Antibody Fv variants against an HMA domain-containing protein

The target is an HMA domain-containing protein: MMQYKIMLTARKMGGFCKSCIQEFSMTLEANDTADAVEKAKKQSGVNLDTHKININYIREVNQC

The starting Fv, numbered sequentially along each chain: VH: QVQLVQSGAEVKKPGASVKVSCKAFGYTFTDYNLHWVRQAPGQGLEWVGWIDPDDGATNYAQKFQGRVTMTRDTSISTAYMELSRLRSDDTAVYYCAREGEYNRGLGIWGQGTMVTVSS VL: DIQMTQSPSSVSASVGDRVTIACRASESVLEFLNWYQQRPGKAPQLLIYAASLLHSGVPSRFSGSGSGTDFTLTINSLQPEDFATYYCQQHKLILFTFGGGTKLEIK

Predicted starting complex, target first:
């Protein structure tokens, strides 16, 4: 597995509220970018039935 | 193959409204946010806002709040931007542009629509 | 709103030169910074996303660096097709703001 740095935002569906946007920043281990995205969504704890997630940044990171 | 095709040039008088369309080809329309960006003659790029075609959610630049409405028709893969109470300084080319996967910038641009507002 | 300031507003250079263009944000935008190229009469084209990653098909003579508030675009060994206007653009918190642009002209 590789380390991924991910930044995402969550917004409530069906409208726009700037003050309601939640930001998440995390580093996690994953097999590839698709796997990292799914893990990040789960780790965020966001209710995907009511919120949409945008992945604002994802990059594989090196570790020593 | 992936492309955005916009409606033709418009000439309007101050106080009128304009509605520009942007038809998407070659991808699943509801999977990516669409942005509107304008450019006055000889000037830089100015972000107007975005729409998420999946749920119709919009976000507008503060400057355009109350004057712009972005909509879409998912049955024809088309987004719309309507700007009301036009002024001469709204004269610009209006572009639609699609986000890349994971918000990797605006990688696909329409050809632009010239909107001229003159008395 | 986050303001983006580009410098210089214009630069003259010759084919083969190395050019750097600066972009500064009024508050941290982390790495949520893109660069675009616009040739006269054309729609903009994405060059760089996430401050430093090349968009597909962009030549390796283009590079981006920076994080937080200070960013640079560097063009090594300018080619005739590189004479255009360059824009930085932030997208933190799903709000987008472009810099004022830097026009790159042939000397």
């Amino acid at each position: 597995m590789m380390q991924y740095k991910i930044m995402l935002t969550a917004r409530k569906m069906g409208g726009f509220c700037k003050s309601c946007i939640q930001e998440f920043s995390m580093t996690l281990e994953a097999n590839d970018t698709a796997d990292a995205v799914e893990k990040a969504k789960k780790q965020s704890g966001v209710n995907l039935d009511t919120h949409k997630i945008n992945i604002n940044y994802i990059r594989e990171v090196n570790q020593c | 193959q992936v492309q955005l095709v916009q409606s033709g040039a418009e000439v309007k008088k101050p106080g009128a409204s304009v509605k520009v369309s942007c038809k998407a080809f070659g991808y699943t329309f509801t999977d990516y946010n669409l942005h509107w960006v304008r450019q006055a003659p000889g000037q830089g790029l100015e972000w107007v806002g975005w729409i998420d075609p999946d749920d119709g959610a919009t976000n507008y630049a503060q400057k355009f709040q109350g004057r712009v409405t972005m909509t879409r028709d998912t049955s024809i893969s088309t987004a719309y931007m309507e700007l009301s109470r036009l002024r001469s300084d709204d004269t610009a080319v209006y572009y639609c542009a699609r986000e890349g996967e994971y918000n990797r910038g605006l990688g696909i641009w329409g050809q632009g629509t010239m909107v001229t507002v003159s008395s | 709103d986050i303001q983006m300031t580009q410098s210089p507003s214009s630069v003259s250079a010759s084919v083969g030169d190395r050019v750097t263009i600066a972009c500064r944000a009024s508050e941290s935008v982390l790495e949520f910074l893109n660069w675009y190229q616009q040739r006269p009469g054309k729609a903009p084209q994405l060059l760089i996303y996430a401050a430093s990653l090349l968009h597909s098909g962009v030549p390796s003579r283009f590079s981006g660096s920076g994080s937080g508030t200070d960013f640079t675009l560097t063009i090594n060994s300018l080619q005739p097709e590189d004479f255009a206007t360059y824009y930085c653009q932030q997208h933190k918190l799903i709000l987008f703001t472009f810099g004022g642009g830097t026009k790159l002209e042939i000397k």

All structures and effects here are computed rather than measured, with each effect reflecting how well a predicted interface is rated.

The first candidate combines heavy-chain A57E and Y102H, and is predicted to weaken binding relative to the start. The edits add a negative charge to CDR-H2 and put a smaller, more polar ring in CDR-H3. Neither design is placed reliably on the target, so contacts cannot explain the result. The start remains the incumbent, the best design so far.

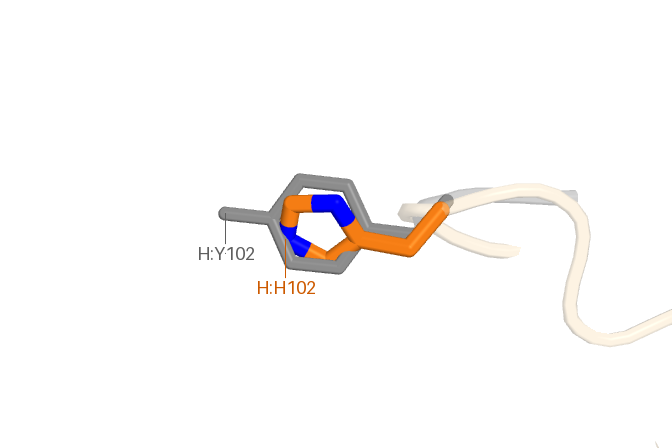
Heavy-chain Y102H, with the old binder laid onto the new pose, the old side chain gray and the new one orange; target residues, otherwise blue, are too distant to be drawn. The close-ups each come from a single predicted structure, whose polar contacts are dashed; some don't hold up in repeat predictions, and the text doesn't count them.

Heavy-chain D52E is also expected to weaken binding. This CDR-H2 edit keeps the charge and lengthens the side chain by a methylene. The binding pose is still uncertain, leaving the cause open.

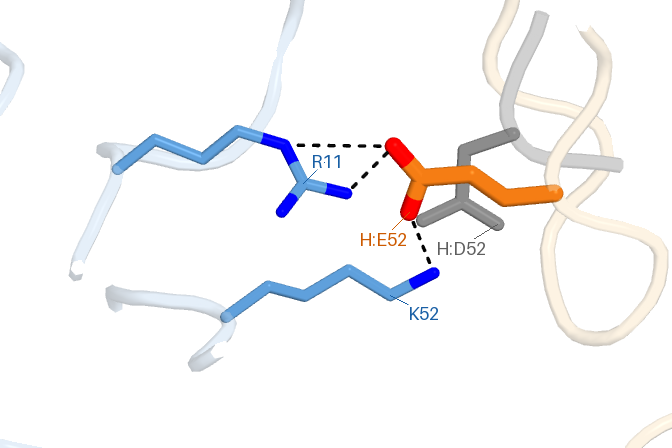
Heavy-chain D52E with target R11 and K52.

With heavy-chain A57D, predicted binding weakens. Here an acid replaces the small CDR-H2 alanine with no accompanying edit, so the cost belongs to this position, although there is no dependable pose to show why.

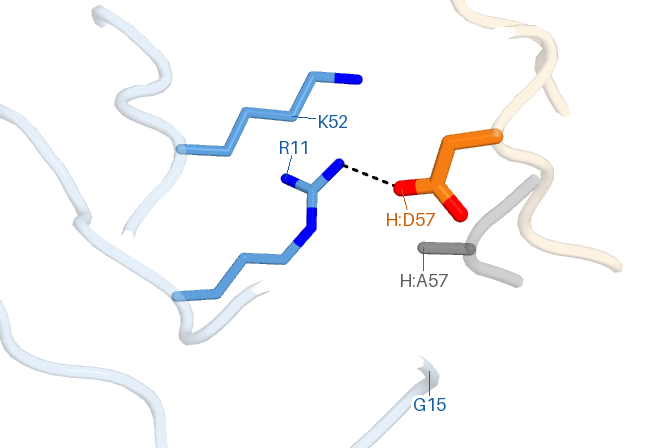
Heavy-chain A57D with target R11, G15 and K52.

Light-chain S52D is predicted to strengthen binding. Where the serine design had no reliable placement, the new CDR-L2 aspartate forms a salt bridge with target R59. Pairing a carboxylate with the positively charged arginine plausibly helps anchor the light chain. This candidate becomes the incumbent.

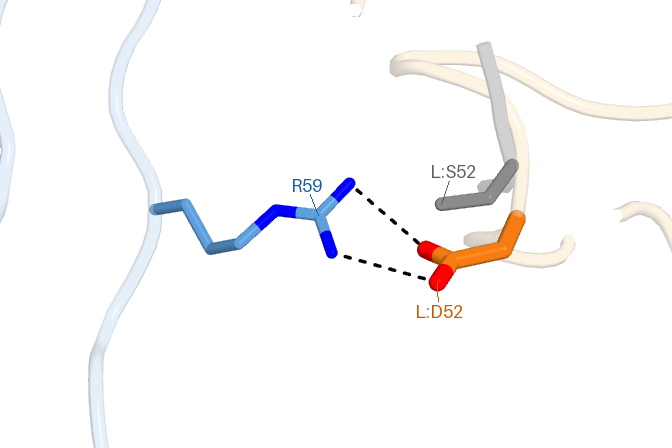
Light-chain S52D with target R59.

The next candidate adds heavy-chain T58R and N103F, and modelled binding strengthens greatly. In CDR-H2, arginine only grazes target F16, as threonine did. In CDR-H3, the asparagine rested against target N56, while the phenylalanine lightly brushes target I55, N56 and Y57. Elsewhere, heavy-chain W50 now packs against target R11, and heavy-chain D55 against target M13 and G14. The benefit may therefore come from how the surrounding interface settles, since the edited side chains touch so little. Both edits are carried forward.

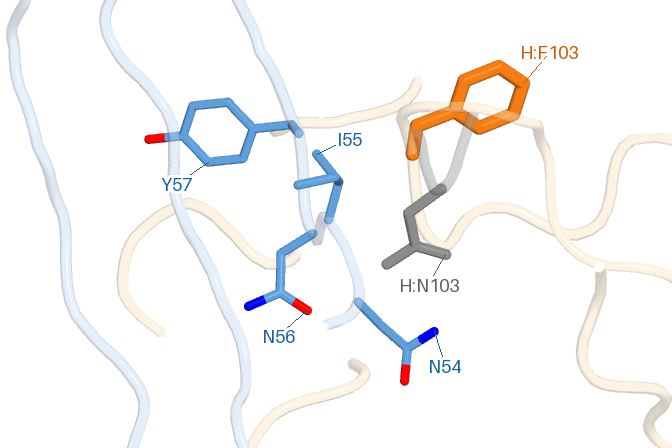
Heavy-chain N103F with target N54, I55, N56 and Y57.

Heavy-chain F103N, a reversion that leaves heavy-chain R58 in place, weakens predicted binding. Asparagine keeps faint contact with target I55 and N56 but no longer reaches Y57. This isolates a contribution from the phenylalanine, perhaps because its ring covers more of that target strand, though such light contacts are a thin explanation.

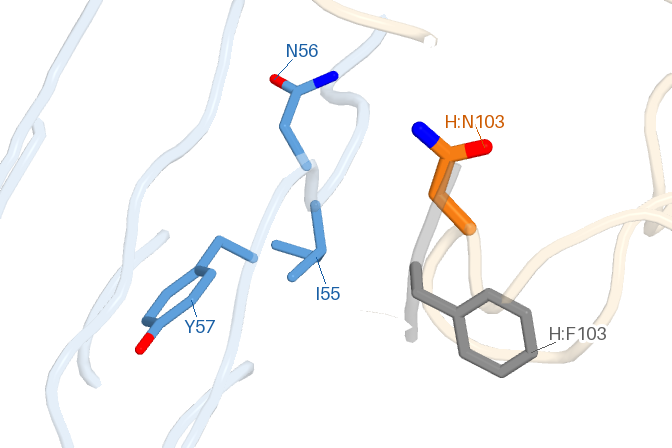
Heavy-chain F103N with target I55, N56 and Y57.

Making D52Y in both the heavy chain and the light chain is predicted to weaken binding severely. In the incumbent, heavy-chain D52 forms salt bridges with target R11 and K52, and light-chain D52 with target R59. Bulky, neutral tyrosines cannot supply those charge pairs, and the pose becomes uncertain. This candidate alone cannot divide the loss between the edits.

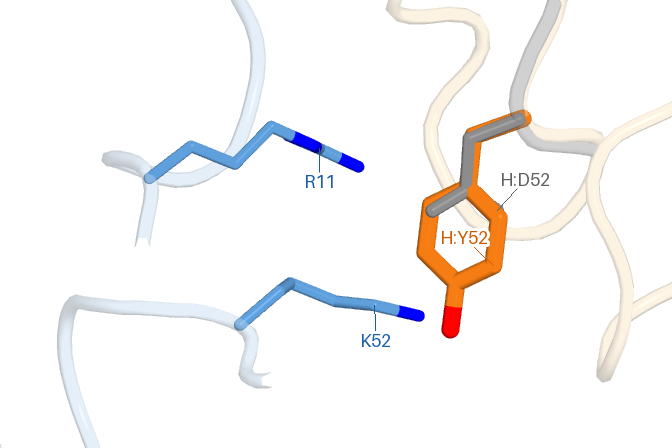
Heavy-chain D52Y, with the variant laid onto the earlier design's pose, beside target R11 and K52.

Light-chain F32N sharply weakens computed binding. The CDR-L1 phenylalanine lay against target M7, E23, N56 and Y57. Asparagine instead hydrogen-bonds to the backbone of target E23 and S25 and leans on F24, in a shifted pose. Heavy-chain W50 loses target R11, and heavy-chain D55 loses its packing with target M13 and its backbone hydrogen bond to G14. A hydrophobic side chain here seems to help hold the whole Fv in register.

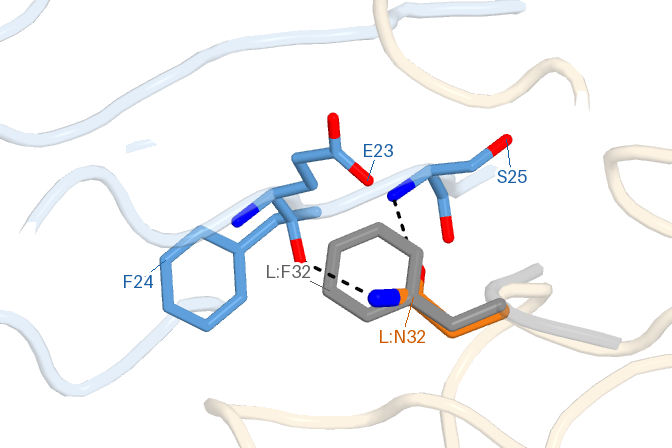
Light-chain F32N, with the old binder laid onto the new pose, beside target E23, F24 and S25.

Pairing heavy-chain G100A with F103N greatly weakens predicted binding. Neither glycine nor alanine at this CDR-H3 position holds a lasting target contact, while residue 103 now skims target N54 in place of Y57. Heavy-chain R104 loses its hydrogen bonding to target N56, including the backbone-to-backbone link, and light-chain F32 comes away from target E23. The drop exceeds that of F103N alone, which suggests that glycine allows a loop shape that alanine disturbs.

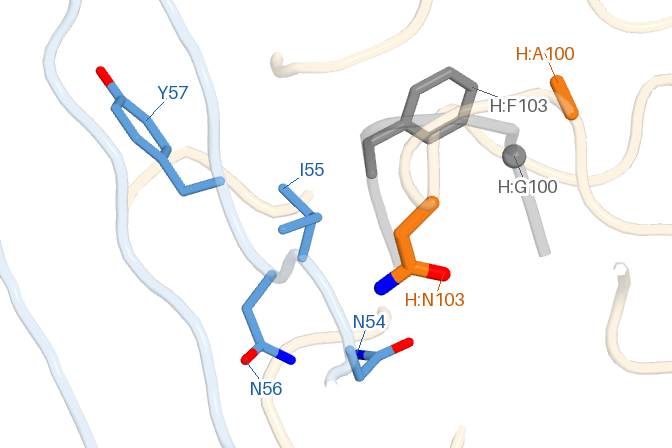
Heavy-chain G100A and F103N with target N54, I55, N56 and Y57.

For heavy-chain D52W, the prediction is much weaker binding. The aspartate that bridged to target R11 and K52 gives way to a large, uncharged ring, and no reliable pose remains. Together with the glutamate and tyrosine candidates, this suggests that both negative charge and short reach matter here.

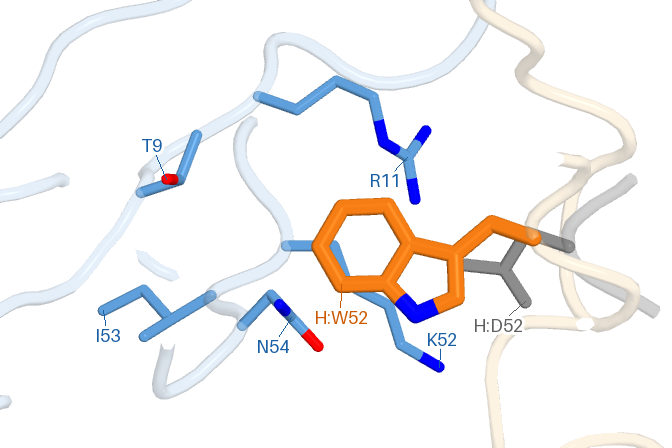
Heavy-chain D52W with target T9, R11, K52, I53 and N54.

Heavy-chain Y102V with light-chain A50L is expected to weaken binding substantially. The tyrosine packed between target helix residues T33 and V37 and strand residues I55 and I58. The alanine sat against target Y57, its backbone hydrogen-bonded to target R59. Valine may be too short for the first site, or leucine too large for the second, but the edits come together and the new pose is unresolved.

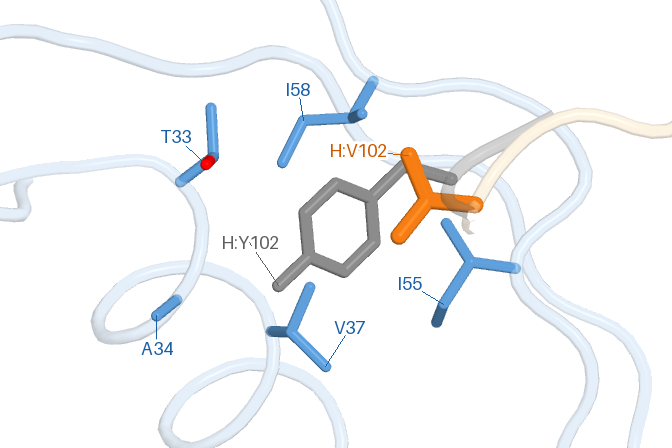
Heavy-chain Y102V with target T33, A34, V37, I55 and I58.

On its own, light-chain D52Y weakens modelled binding by a wide margin. Tyrosine packs against target R59, but the salt bridge is gone. Also lost are the hydrogen bonds from light-chain A50 to target R59 and from heavy-chain R104 to target N56, plus the packing of heavy-chain D55 against target G14. Since aspartate outranks both serine and tyrosine here, charge is the likely reason.

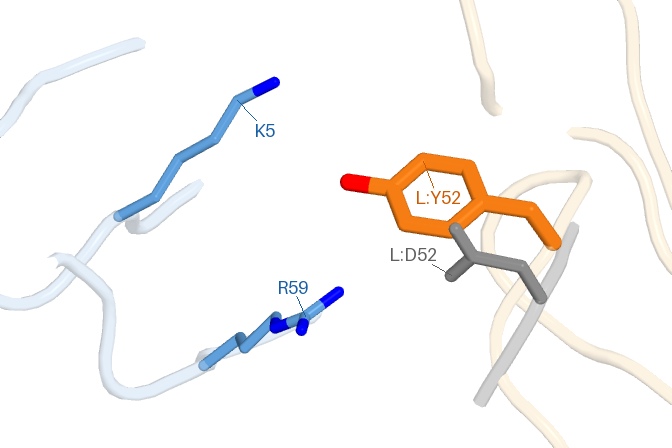
Light-chain D52Y with target K5 and R59.

A candidate carrying heavy-chain N59S and light-chain L93I is predicted to bind more weakly. Serine keeps the asparagine's packing with target F16. In CDR-L3, leucine lay against target K18, I21 and E23 and hydrogen-bonded to E23 through its backbone, whereas isoleucine makes no persistent contact. Heavy-chain D55 also loses packing with target M13 and G14, and heavy-chain R104 its hydrogen bond to target N56. Isoleucine's branching near the backbone may fit poorly, though its effect is not isolated.

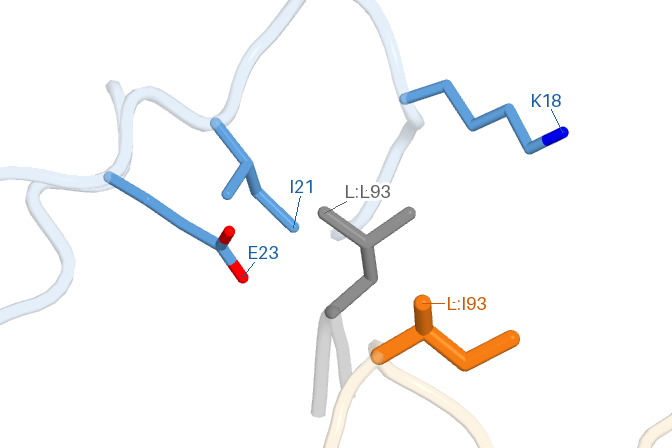
Light-chain L93I with target K18, I21 and E23.

Heavy-chain A57S weakens computed binding. Serine keeps alanine's contact with target G15 and adds hydrogen bonds to target R11 and the backbone of G14 and G15. Heavy-chain D52 gains packing with target R11 and light-chain I94 with target I21, while heavy-chain Y102 loses target I55. The new bonds may not repay the cost of burying a polar group, an inference that also fits the acids tried here.

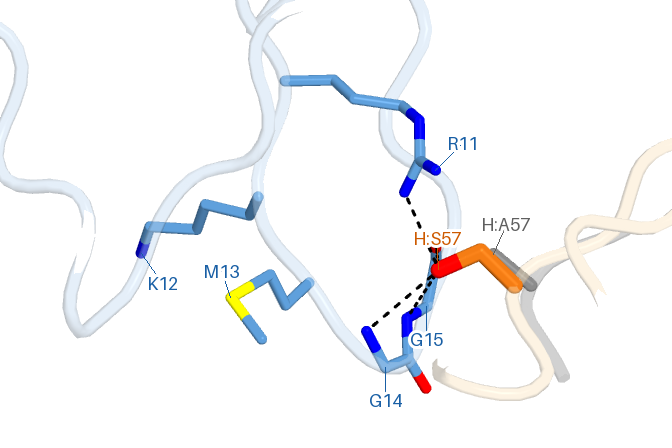
Heavy-chain A57S with target R11, K12, M13, G14 and G15.

Light-chain F32L and I94D together are predicted to strengthen binding. Leucine gives up target E23 but preserves the packing with M7, N56 and Y57 that asparagine lost. Aspartate keeps isoleucine's contact with target T9 and adds a hydrogen bond, which suits threonine's hydroxyl. Heavy-chain N33 gains a hydrogen bond to target N54, and light-chain L30 meets target M7. Heavy-chain R104 gains packing with target I55 and loses a hydrogen bond to N56. Neither edit can be credited separately, and both enter the incumbent.

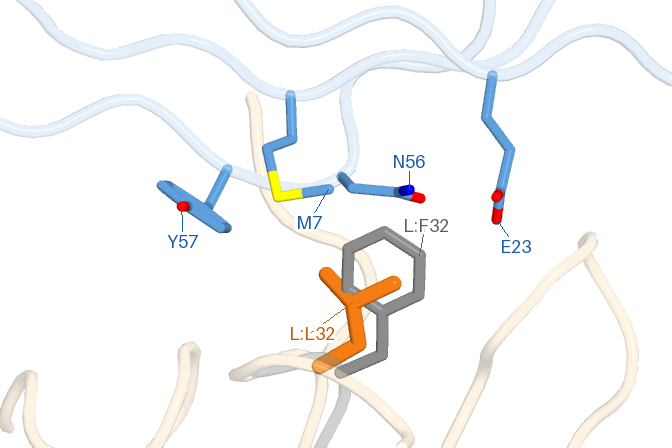
Light-chain F32L with target M7, E23, N56 and Y57.

This incumbent is the best design overall, carrying heavy-chain T58R and N103F and light-chain F32L, S52D and I94D. Its interface is confidently modelled, and its predicted binding is far stronger than that of the start.

Its sequence: VH: QVQLVQSGAEVKKPGASVKVSCKAFGYTFTDYNLHWVRQAPGQGLEWVGWIDPDDGARNYAQKFQGRVTMTRDTSISTAYMELSRLRSDDTAVYYCAREGEYFRGLGIWGQGTMVTVSS VL: DIQMTQSPSSVSASVGDRVTIACRASESVLELLNWYQQRPGKAPQLLIYAADLLHSGVPSRFSGSGSGTDFTLTINSLQPEDFATYYCQQHKLDLFTFGGGTKLEIK

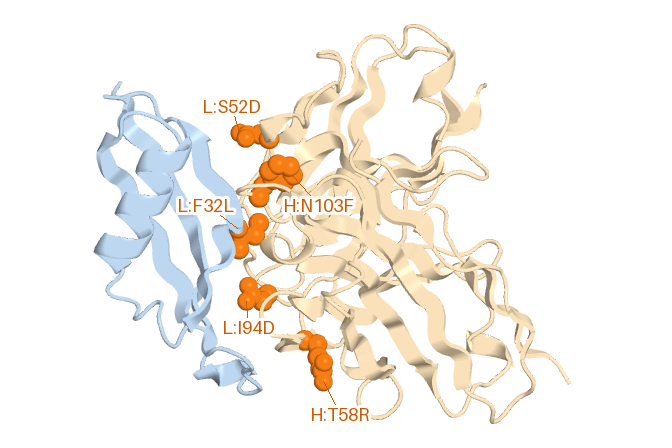
The final complex, with the target pale blue, the binder pale orange and side chains that differ from the start as orange spheres.

Against this target, the predictions favor acids facing its basic residues, above all aspartate at heavy-chain 52 for target R11 and K52 and at light-chain 52 for target R59. Heavy-chain D54 and D55 and light-chain E31 extend that pattern, while light-chain K92 pairs with target E23. For packing, they favor a hydrophobic side chain at light-chain 32 against target M7, N56 and Y57, and phenylalanine over asparagine at heavy-chain 103. On the evidence of paired edits only, they also favor heavy-chain Y102 between the target's helix and strand, light-chain L93 beside target E23, light-chain D94 at target T9, and the small heavy-chain G100 and light-chain A50.

The predictions argue against lengthening the aspartate at heavy-chain 52, putting an aromatic ring at position 52 of either chain, or placing a polar side chain at heavy-chain 57 or light-chain 32, even when it adds hydrogen bonds.